A tryptophan stands out at this site on bacterial holo-[acyl-carrier-protein] synthase, offering its broad indole ring on a surface that also carries other aromatics and several arginines. The binder is a 66-residue minibinder that meets it with two helices and the loop between them. All structures and binding outcomes here are computational estimates, and none has been measured.

Target sequence: MPPCGGNKWDIDRLRRRFGSQTDATKHRARNTVVMVIGIGTDIVKIERIARIIQRLPQFIDRVFTPAEAEYCLSKAVPAQSFAARFAAKEAVMKAIGSGWSEGIAWQDIEVTIGPNGNPGITVHNACAQFMESKQIHSIHVSLAHEKEYAIAYVLLER

Starting binder: QEVTFETKEEAEAFLSKYTHPVFDNVDDDSDEDDEADVLFAAVIVAYLDGDLKKASELATQFEALV

The predicted pose of the binder on its target:
């Protein structure tokens, strides 16, 4: 693509076009305002999870809830679904900056499937108590996978 | 080189140190890391079962591979 003599992509033009939106959010320090207080991401090689499950089946019973295991085992390639859920649990632990030291188990972070097929996260036990103590009211998750990798992205809001 | 967990907190610190490096490493194509991965998963299971002695033995084996 040859460059045009009048290139319209410059930072000062974009600033004028989209206005002054510089400091609106810093005036909101109240818990009644939604704030992102944590983000986490995790990527997992699906084959790694598949081999762990094959060699150590009790990993399923300790890491995943019965509902998660039932859902994953119902799929054509269960390891993809297990890997995505493992990535989601790890992403939550990264987002809270804690986990094992707070007594949080992977089963305390449950991936659920909503009515539209969208993933969600429900927290239990020590994880629920931790989230409440930090006034975390919303957990958002996005899951994706390809043949080799699963990825989870988690965002926590107060 | 020997890993011994006398308390639950010591095991949790070990797990915190290694969980992300073990599971986040997507560059690894070797079968040697398969053994380390399975061994680390076994440490997790032993810890969740409350068996700190077994978790210690497995953690020692895991660190010998890494």
């Amino acid at each position: 693509m040859p460059p045009c003599g009048g290139n319209k992509w410059d930072i000062d033009r974009l600033r004028r076009r989209f206005g002054s939106q510089t400091d609106a959010t810093k005036h909101r320090a109240r818990n009644t305002v939604v704030m992102v207080i944590g983000i986490g991401t995790d990527i997992v090689k699906i084959e790694r999870i598949a081999r762990i499950i094959q060699r150590l089946p009790q990993f399923i019973d300790r890491v995943f809830t019965p509902a998660e295991a039932e859902y994953c085992l119902s799929k054509a390639v269960p390891a993809q679904s297990f890997a995505a859920r493992f990535a989601a649990k790890e992403a939550v632990m990264k987002a809270i900056g804690s986990g094992w030291s707070e007594g949080i188990a992977w089963q305390d972070i449950e991936v659920t499937i909503g009515p539209n097929g969208n993933p969600g996260i429900t927290v239990h036990n020590a994880c629920a108590q931790f989230m409440e103590s930090k006034q975390i009211h919303s957990i958002h998750v996005s899951l994706a996978h390809e043949k080799e990798y699963a990825i989870a992205y988690v965002l926590l809001e107060r | 080189q020997e890993v011994t967990f006398e308390t639950k907190e010591e095991a949790e610190a070990f797990l915190s140190k290694y969980t992300h490096p073990v599971f986040d490493n997507v560059d690894d194509d070797s079968d040697e890391d398969d053994e380390a991965d399975v061994l680390f998963a076994a440490v997790i299971v032993a810890y969740l079962d409350g068996d700190l002695k077994k978790a210690s033995e497995l953690a020692t084996q895991f660190e010998a591979l890494v």

Step 1 substitutes T to Q at position 19 and D to G at 24 in the binder's first helix, and D to Q at 34 in its second. T19 hydrogen-bonds to target W100, D24 pairs with target K94 but lies near target D42, and D34 forms a salt bridge with target R51. Should these substitutions be adopted, the target is predicted to be held more tightly, so this becomes the running best. Q19 keeps the W100 bond and also reaches target E90 and W106, G24 only grazes target I43, and Q34 still rests against R51. The longer amide and the relief of acid-to-acid repulsion may both help, though neither is isolated.

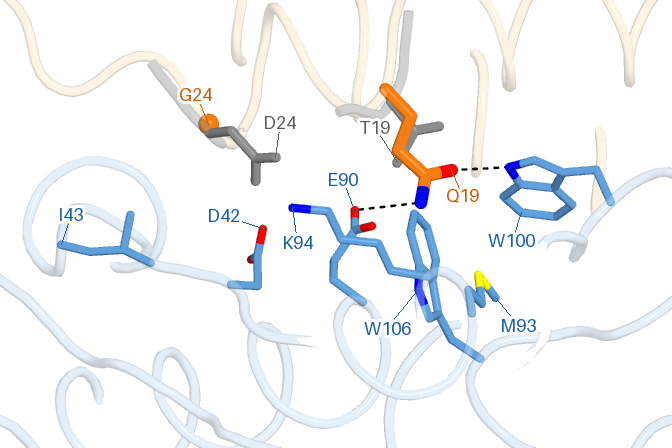
T to Q at 19 and D to G at 24, with old side chains gray, new ones orange, and target residues including D42, E90, K94 and W100 blue. Dashes in these pictures mark polar contacts in a single prediction; the description keeps to bonds found in a majority of the models.

Step 2 substitutes V to L at loop position 26 and A to P at 41. V26 lies against target Y149, and A41 against target I52 and F59. Applied to this binder, the pair is predicted to be very detrimental to binding. L26 leaves Y149, while P41 keeps its neighbours. Proline lacks a backbone NH and may distort the second helix.

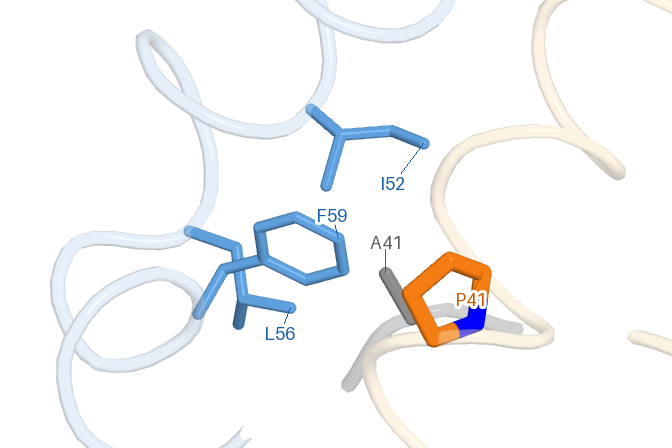
A to P at 41, beside target I52, L56 and F59.

Step 3 substitutes D to E at position 37 and I to M at 44, both in the second helix. D37 pairs with target R48 and R51, and I44 touches target W100 and W106. So, the variant versus the running best: the variant is computed to bind tighter, and both substitutions are carried forward. E37 keeps the salt bridges, and M44 adds target F59 to the tryptophans. Binder F23 and D28 also gain contacts with R48. Flexible, unbranched methionine plausibly fits among the rings better, although the longer acid may contribute too.

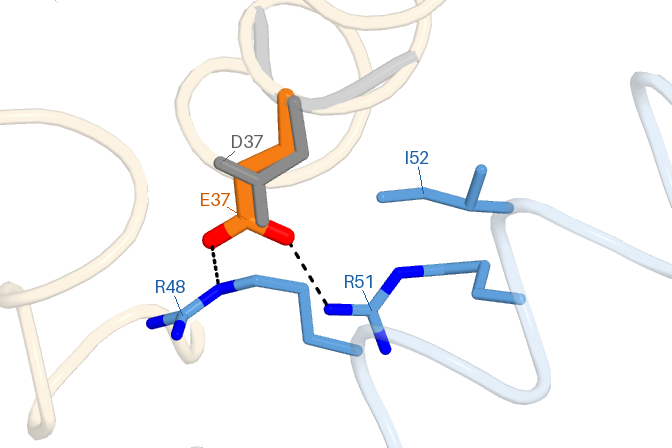
D to E at 37, beside target R48, R51 and I52.

Step 4 substitutes E to K at position 12, F to Q at 23 and D to L at 49. E12 leans on target W100, F23 nestles among target R48, I52 and F86, and D49 pairs with target R62. This variant is modelled as a far weaker binder than the running best. It sits differently on the target, and none of the new residues holds a lasting contact. Giving up an aromatic anchor and a salt bridge together is a likely cause.

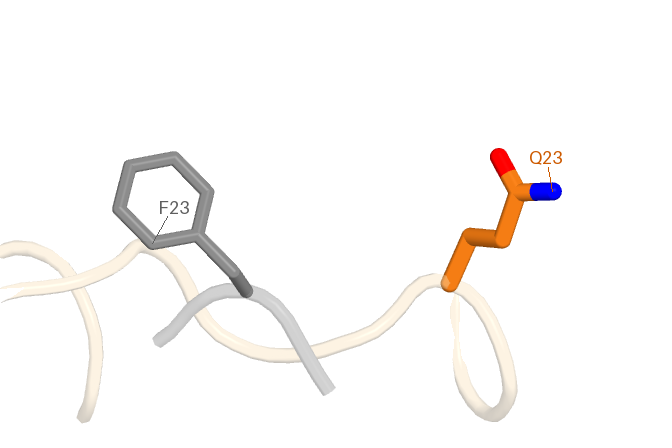
F to Q at 23, with the old binder overlaid on the new pose and no target residue near enough to draw.

Step 5 substitutes E to D at position 12 and D to E at 49, exchanging the acids that meet target W100 and R62. By prediction, the mutant should bind much less avidly than the running best. E49 still pairs with R62, but D12 only skims W100, and binder L15 and Q19 lose their packing and hydrogen bond to that ring, respectively. Charge is unchanged, so side-chain length seems to matter at one or both positions.

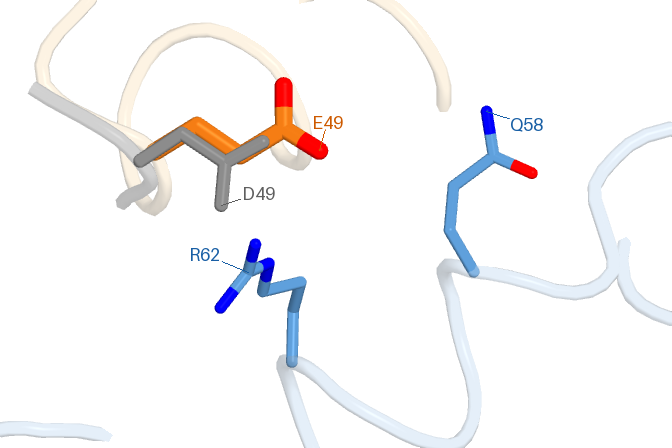
D to E at 49, beside target Q58 and R62.

Step 6 substitutes L to A at position 15 and L to I at 48. Both leucines touch target W100, and L48 also meets target R62 and W106. With these adopted, the target is expected to be held far more weakly. A15 still reaches W100, but I48 does not, and binder F23 slips off target I52 and F86. A smaller side chain and a beta-branched one probably cover the tryptophan less well.

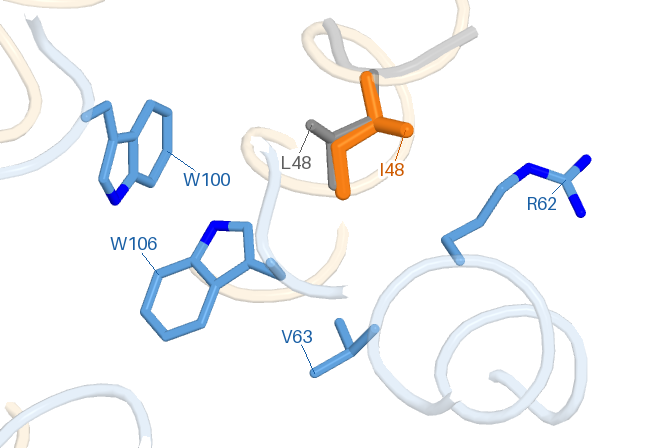
L to I at 48, among target R62, V63, W100 and W106.

Step 7 substitutes E to R at position 12 and Y to F at 47, where both original residues lie against target W100. The pair is predicted to be severely detrimental to binding. The variant cannot be placed reliably on the target, so there are no contacts to explain the loss.

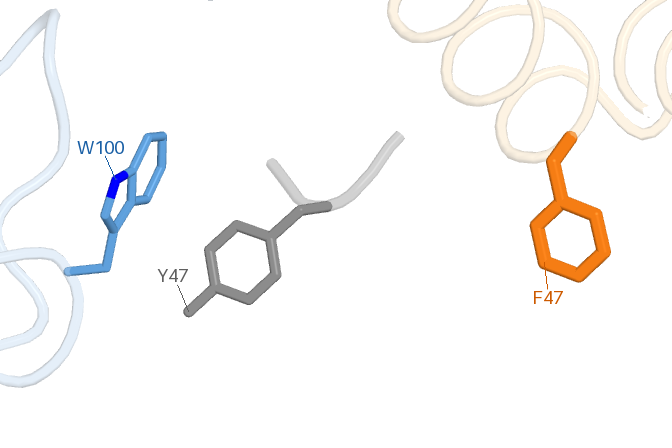
Y to F at 47 near target W100, with the variant overlaid on the earlier pose.

Step 8 substitutes E to L at position 37 and A to G at 42. E37 bridges to target R48 and R51, and A42 touches target L56. Set against the running best, the variant is computed to bind far more weakly. L37 still touches R48 but cannot pair with its charge, and G42 hardly reaches L56. Lost salt bridges and a floppier helix could both be responsible.

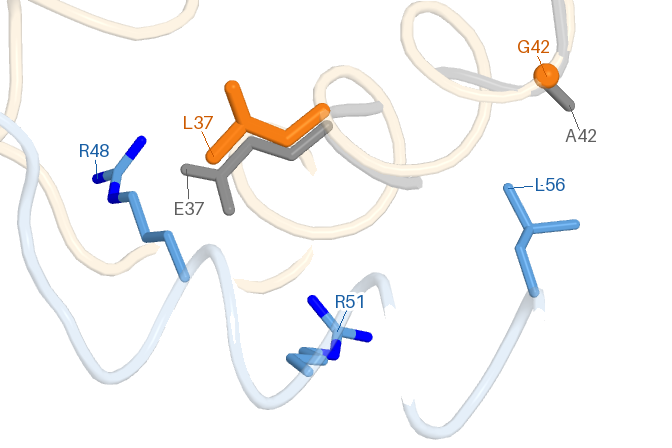
E to L at 37 and A to G at 42, with target R48, R51 and L56.

Step 9 substitutes E to R at position 12, M back to I at 44 and V to Q at 66. E12 touches target W100, M44 spans target F59, W100 and W106, and V66 has no regular partner. The variant is a weaker predicted binder than the running best. R12 hydrogen-bonds to the W100 backbone, Q66 stays unengaged, and I44 retains only W106. That fits a preference for methionine at 44 without proving it.

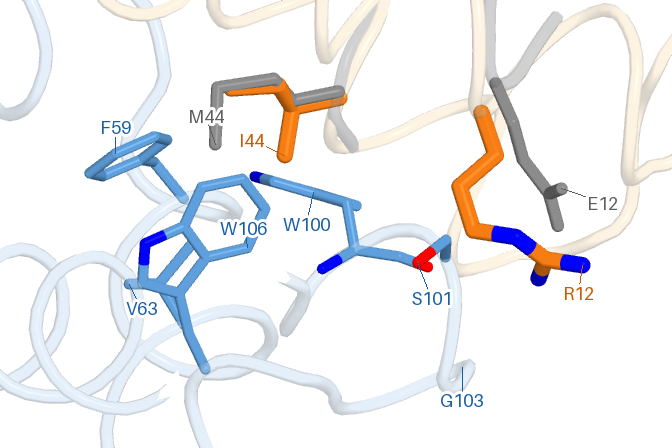
M to I at 44 and E to R at 12, with target residues including F59, W100, G103 and W106.

Step 10 substitutes S to G at position 16, V to I at 26 and A to S at 46. S16 brushes target W100, V26 meets target Y149, and A46 makes no lasting contact. The mutant is expected to bind less avidly than the running best. I26 actually gains backbone hydrogen bonds to target K45 and Y149, but binder D28 loses its bridges to target K45 and R51, and binder M44 loses target F59. Glycine and serine may also make the helices less stable.

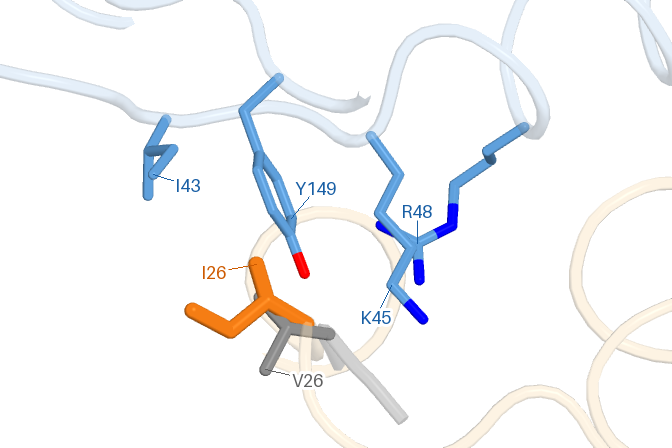
V to I at 26, among target I43, K45, R48 and Y149.

Step 11 substitutes E to R at position 12 and V to P at 26, replacing residues that rest on target W100 and Y149. Should both be adopted, the predicted hold on the target will be far weaker. The binder shifts to another pose, where neither new residue stays in contact. Proline may restrict the loop unfavourably, but its effect cannot be separated from that of the charge reversal.

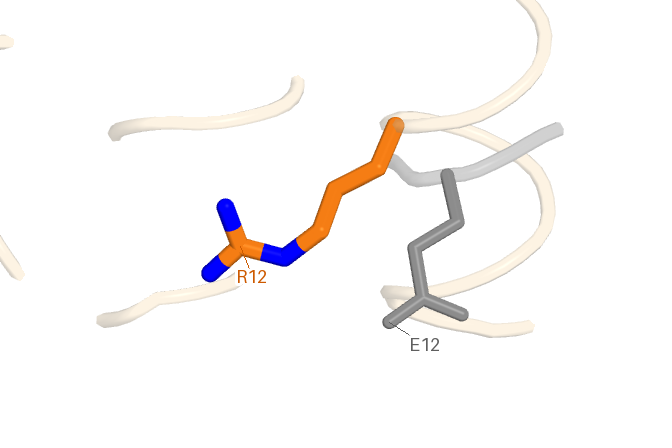
E to R at 12, with the old binder overlaid on the new pose and no target residue within drawing range.

Step 12 substitutes E to I at position 12 and V to D at 26, again the neighbours of target W100 and Y149. Applied to this binder, the combination is predicted to be detrimental. I12 keeps touching W100, whereas D26 disengages and binder F23 loses target R48. A small charged group is presumably a poorer partner than valine for the tyrosine ring.

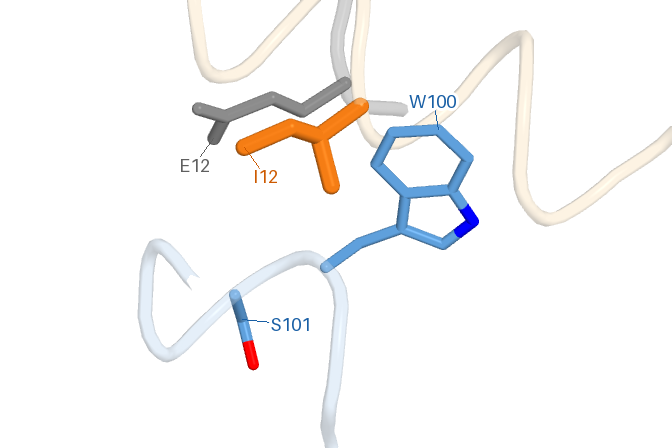
E to I at 12, beside target W100 and S101.

Step 13 substitutes L to Y at position 15 and D to W at 49. L15 sits against target W100, and D49 pairs with target R62. So, this variant versus the running best: the variant is modelled to bind far more weakly. No trustworthy bound arrangement emerges, which leaves crowding by the larger rings and loss of the salt bridge as guesses.

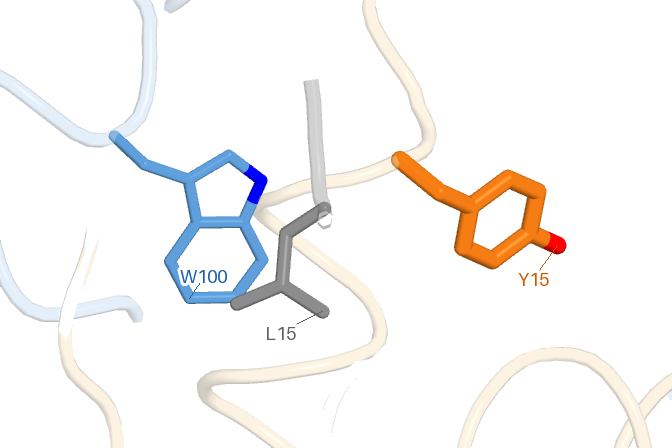
L to Y at 15 near target W100, with the variant overlaid on the earlier pose.

Step 14 substitutes E to R at position 12, V to I at 26 and E to D at 32. E12 and V26 touch target W100 and Y149, while E32 has no consistent partner. This is computed to be a much weaker binder than the running best. The pose changes, R12 and I26 are unengaged, and D32 just grazes target R48. R12 and I26 each made contacts in earlier variants, so the cause is unclear.

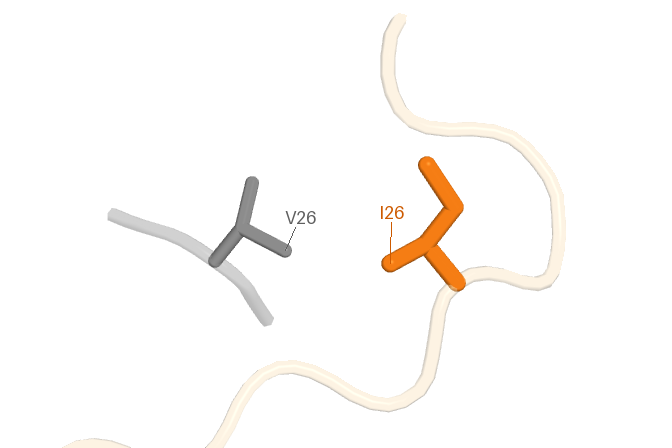
V to I at 26, with the old binder overlaid on the new pose and no target residue close enough to show.

Step 15 substitutes S to F at position 16, F to Y at 23 and M to F at 44. S16 skims target W100, F23 fits against target R48, I52 and F86, and M44 lies among target F59, W100 and W106. The mutant should, by prediction, bind far less avidly than the running best. F16 settles onto W100, but Y23 loses its contacts and F44 misses F59. The greasy patch at I52 and F86 may not accept a hydroxyl, and a rigid ring may not follow methionine's path.

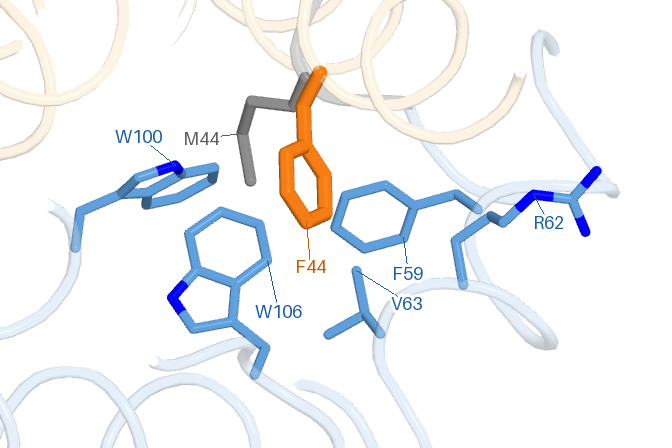
M to F at 44, among target F59, R62, V63, W100 and W106.

Step 16 substitutes D to E at position 28, E to K at 37 and A to G at 42. D28 pairs with target K45, R48 and R51, E37 shares those arginines, and A42 touches target L56. If these are adopted, the target is expected to be held far more weakly. The binder relocates, leaving E28 unpaired and K37 bridged to target D42 but near target K94. Repulsion between the new lysine and the arginines plausibly disfavours the original pose.

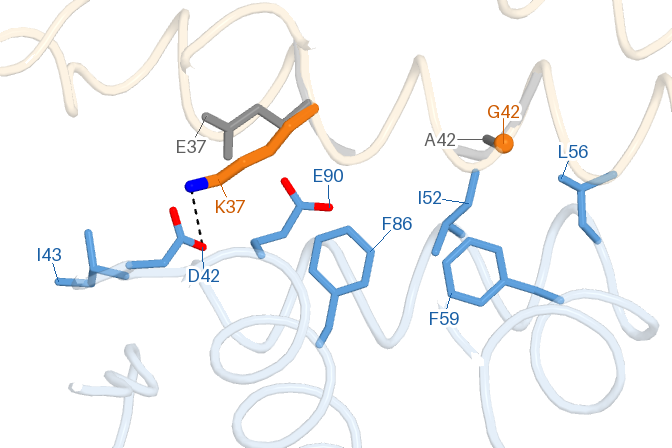
E to K at 37 and A to G at 42, with the old binder overlaid on the new pose, near target residues including D42, I52, L56 and F59.

The best design overall is the one from step 3, carrying Q19, G24, Q34, E37 and M44. It is predicted to bind better than the start, and its interface is modelled with confidence.

Final binder: QEVTFETKEEAEAFLSKYQHPVFGNVDDDSDEDQEAEVLFAAVMVAYLDGDLKKASELATQFEALV

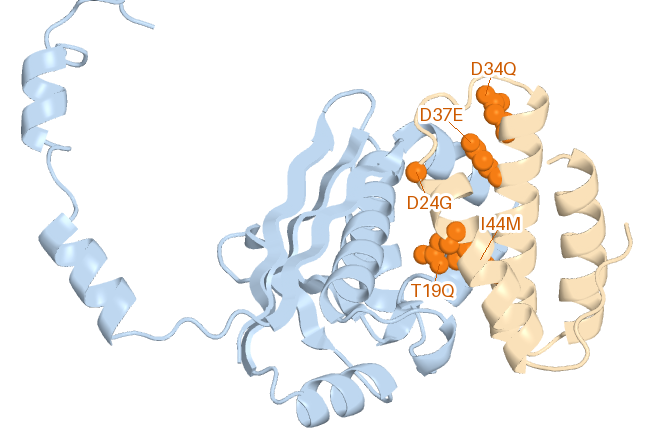
The whole final complex, with the target pale blue, the binder pale orange, and side chains that differ from the start as orange spheres.

The predictions favor a binder that covers the target's aromatic residues closely, bearing in mind that every substitution came with others. Around target W100, that means binder E12, L15, Y47 and L48, plus an amide at 19 long enough to hydrogen-bond to target E90 as well. A flexible methionine at 44 spans target F59, W100 and W106. Phenylalanine at 23 suits target I52 and F86, valine at 26 suits target Y149, and alanines at 41 and 42 fit against target I52, L56 and F59.

They also favor acids facing the basic residues: binder D28 and E37 toward target R48 and R51, binder E35 toward target R55, and binder D49 toward target R62. The changes to avoid, judging by the variants predicted to be weaker, are removing the negative charge at 37 or 49, adding polarity at 23 or 26, reshaping the leucines at 15 and 48, and putting proline or glycine at 41 or 42 in the second helix.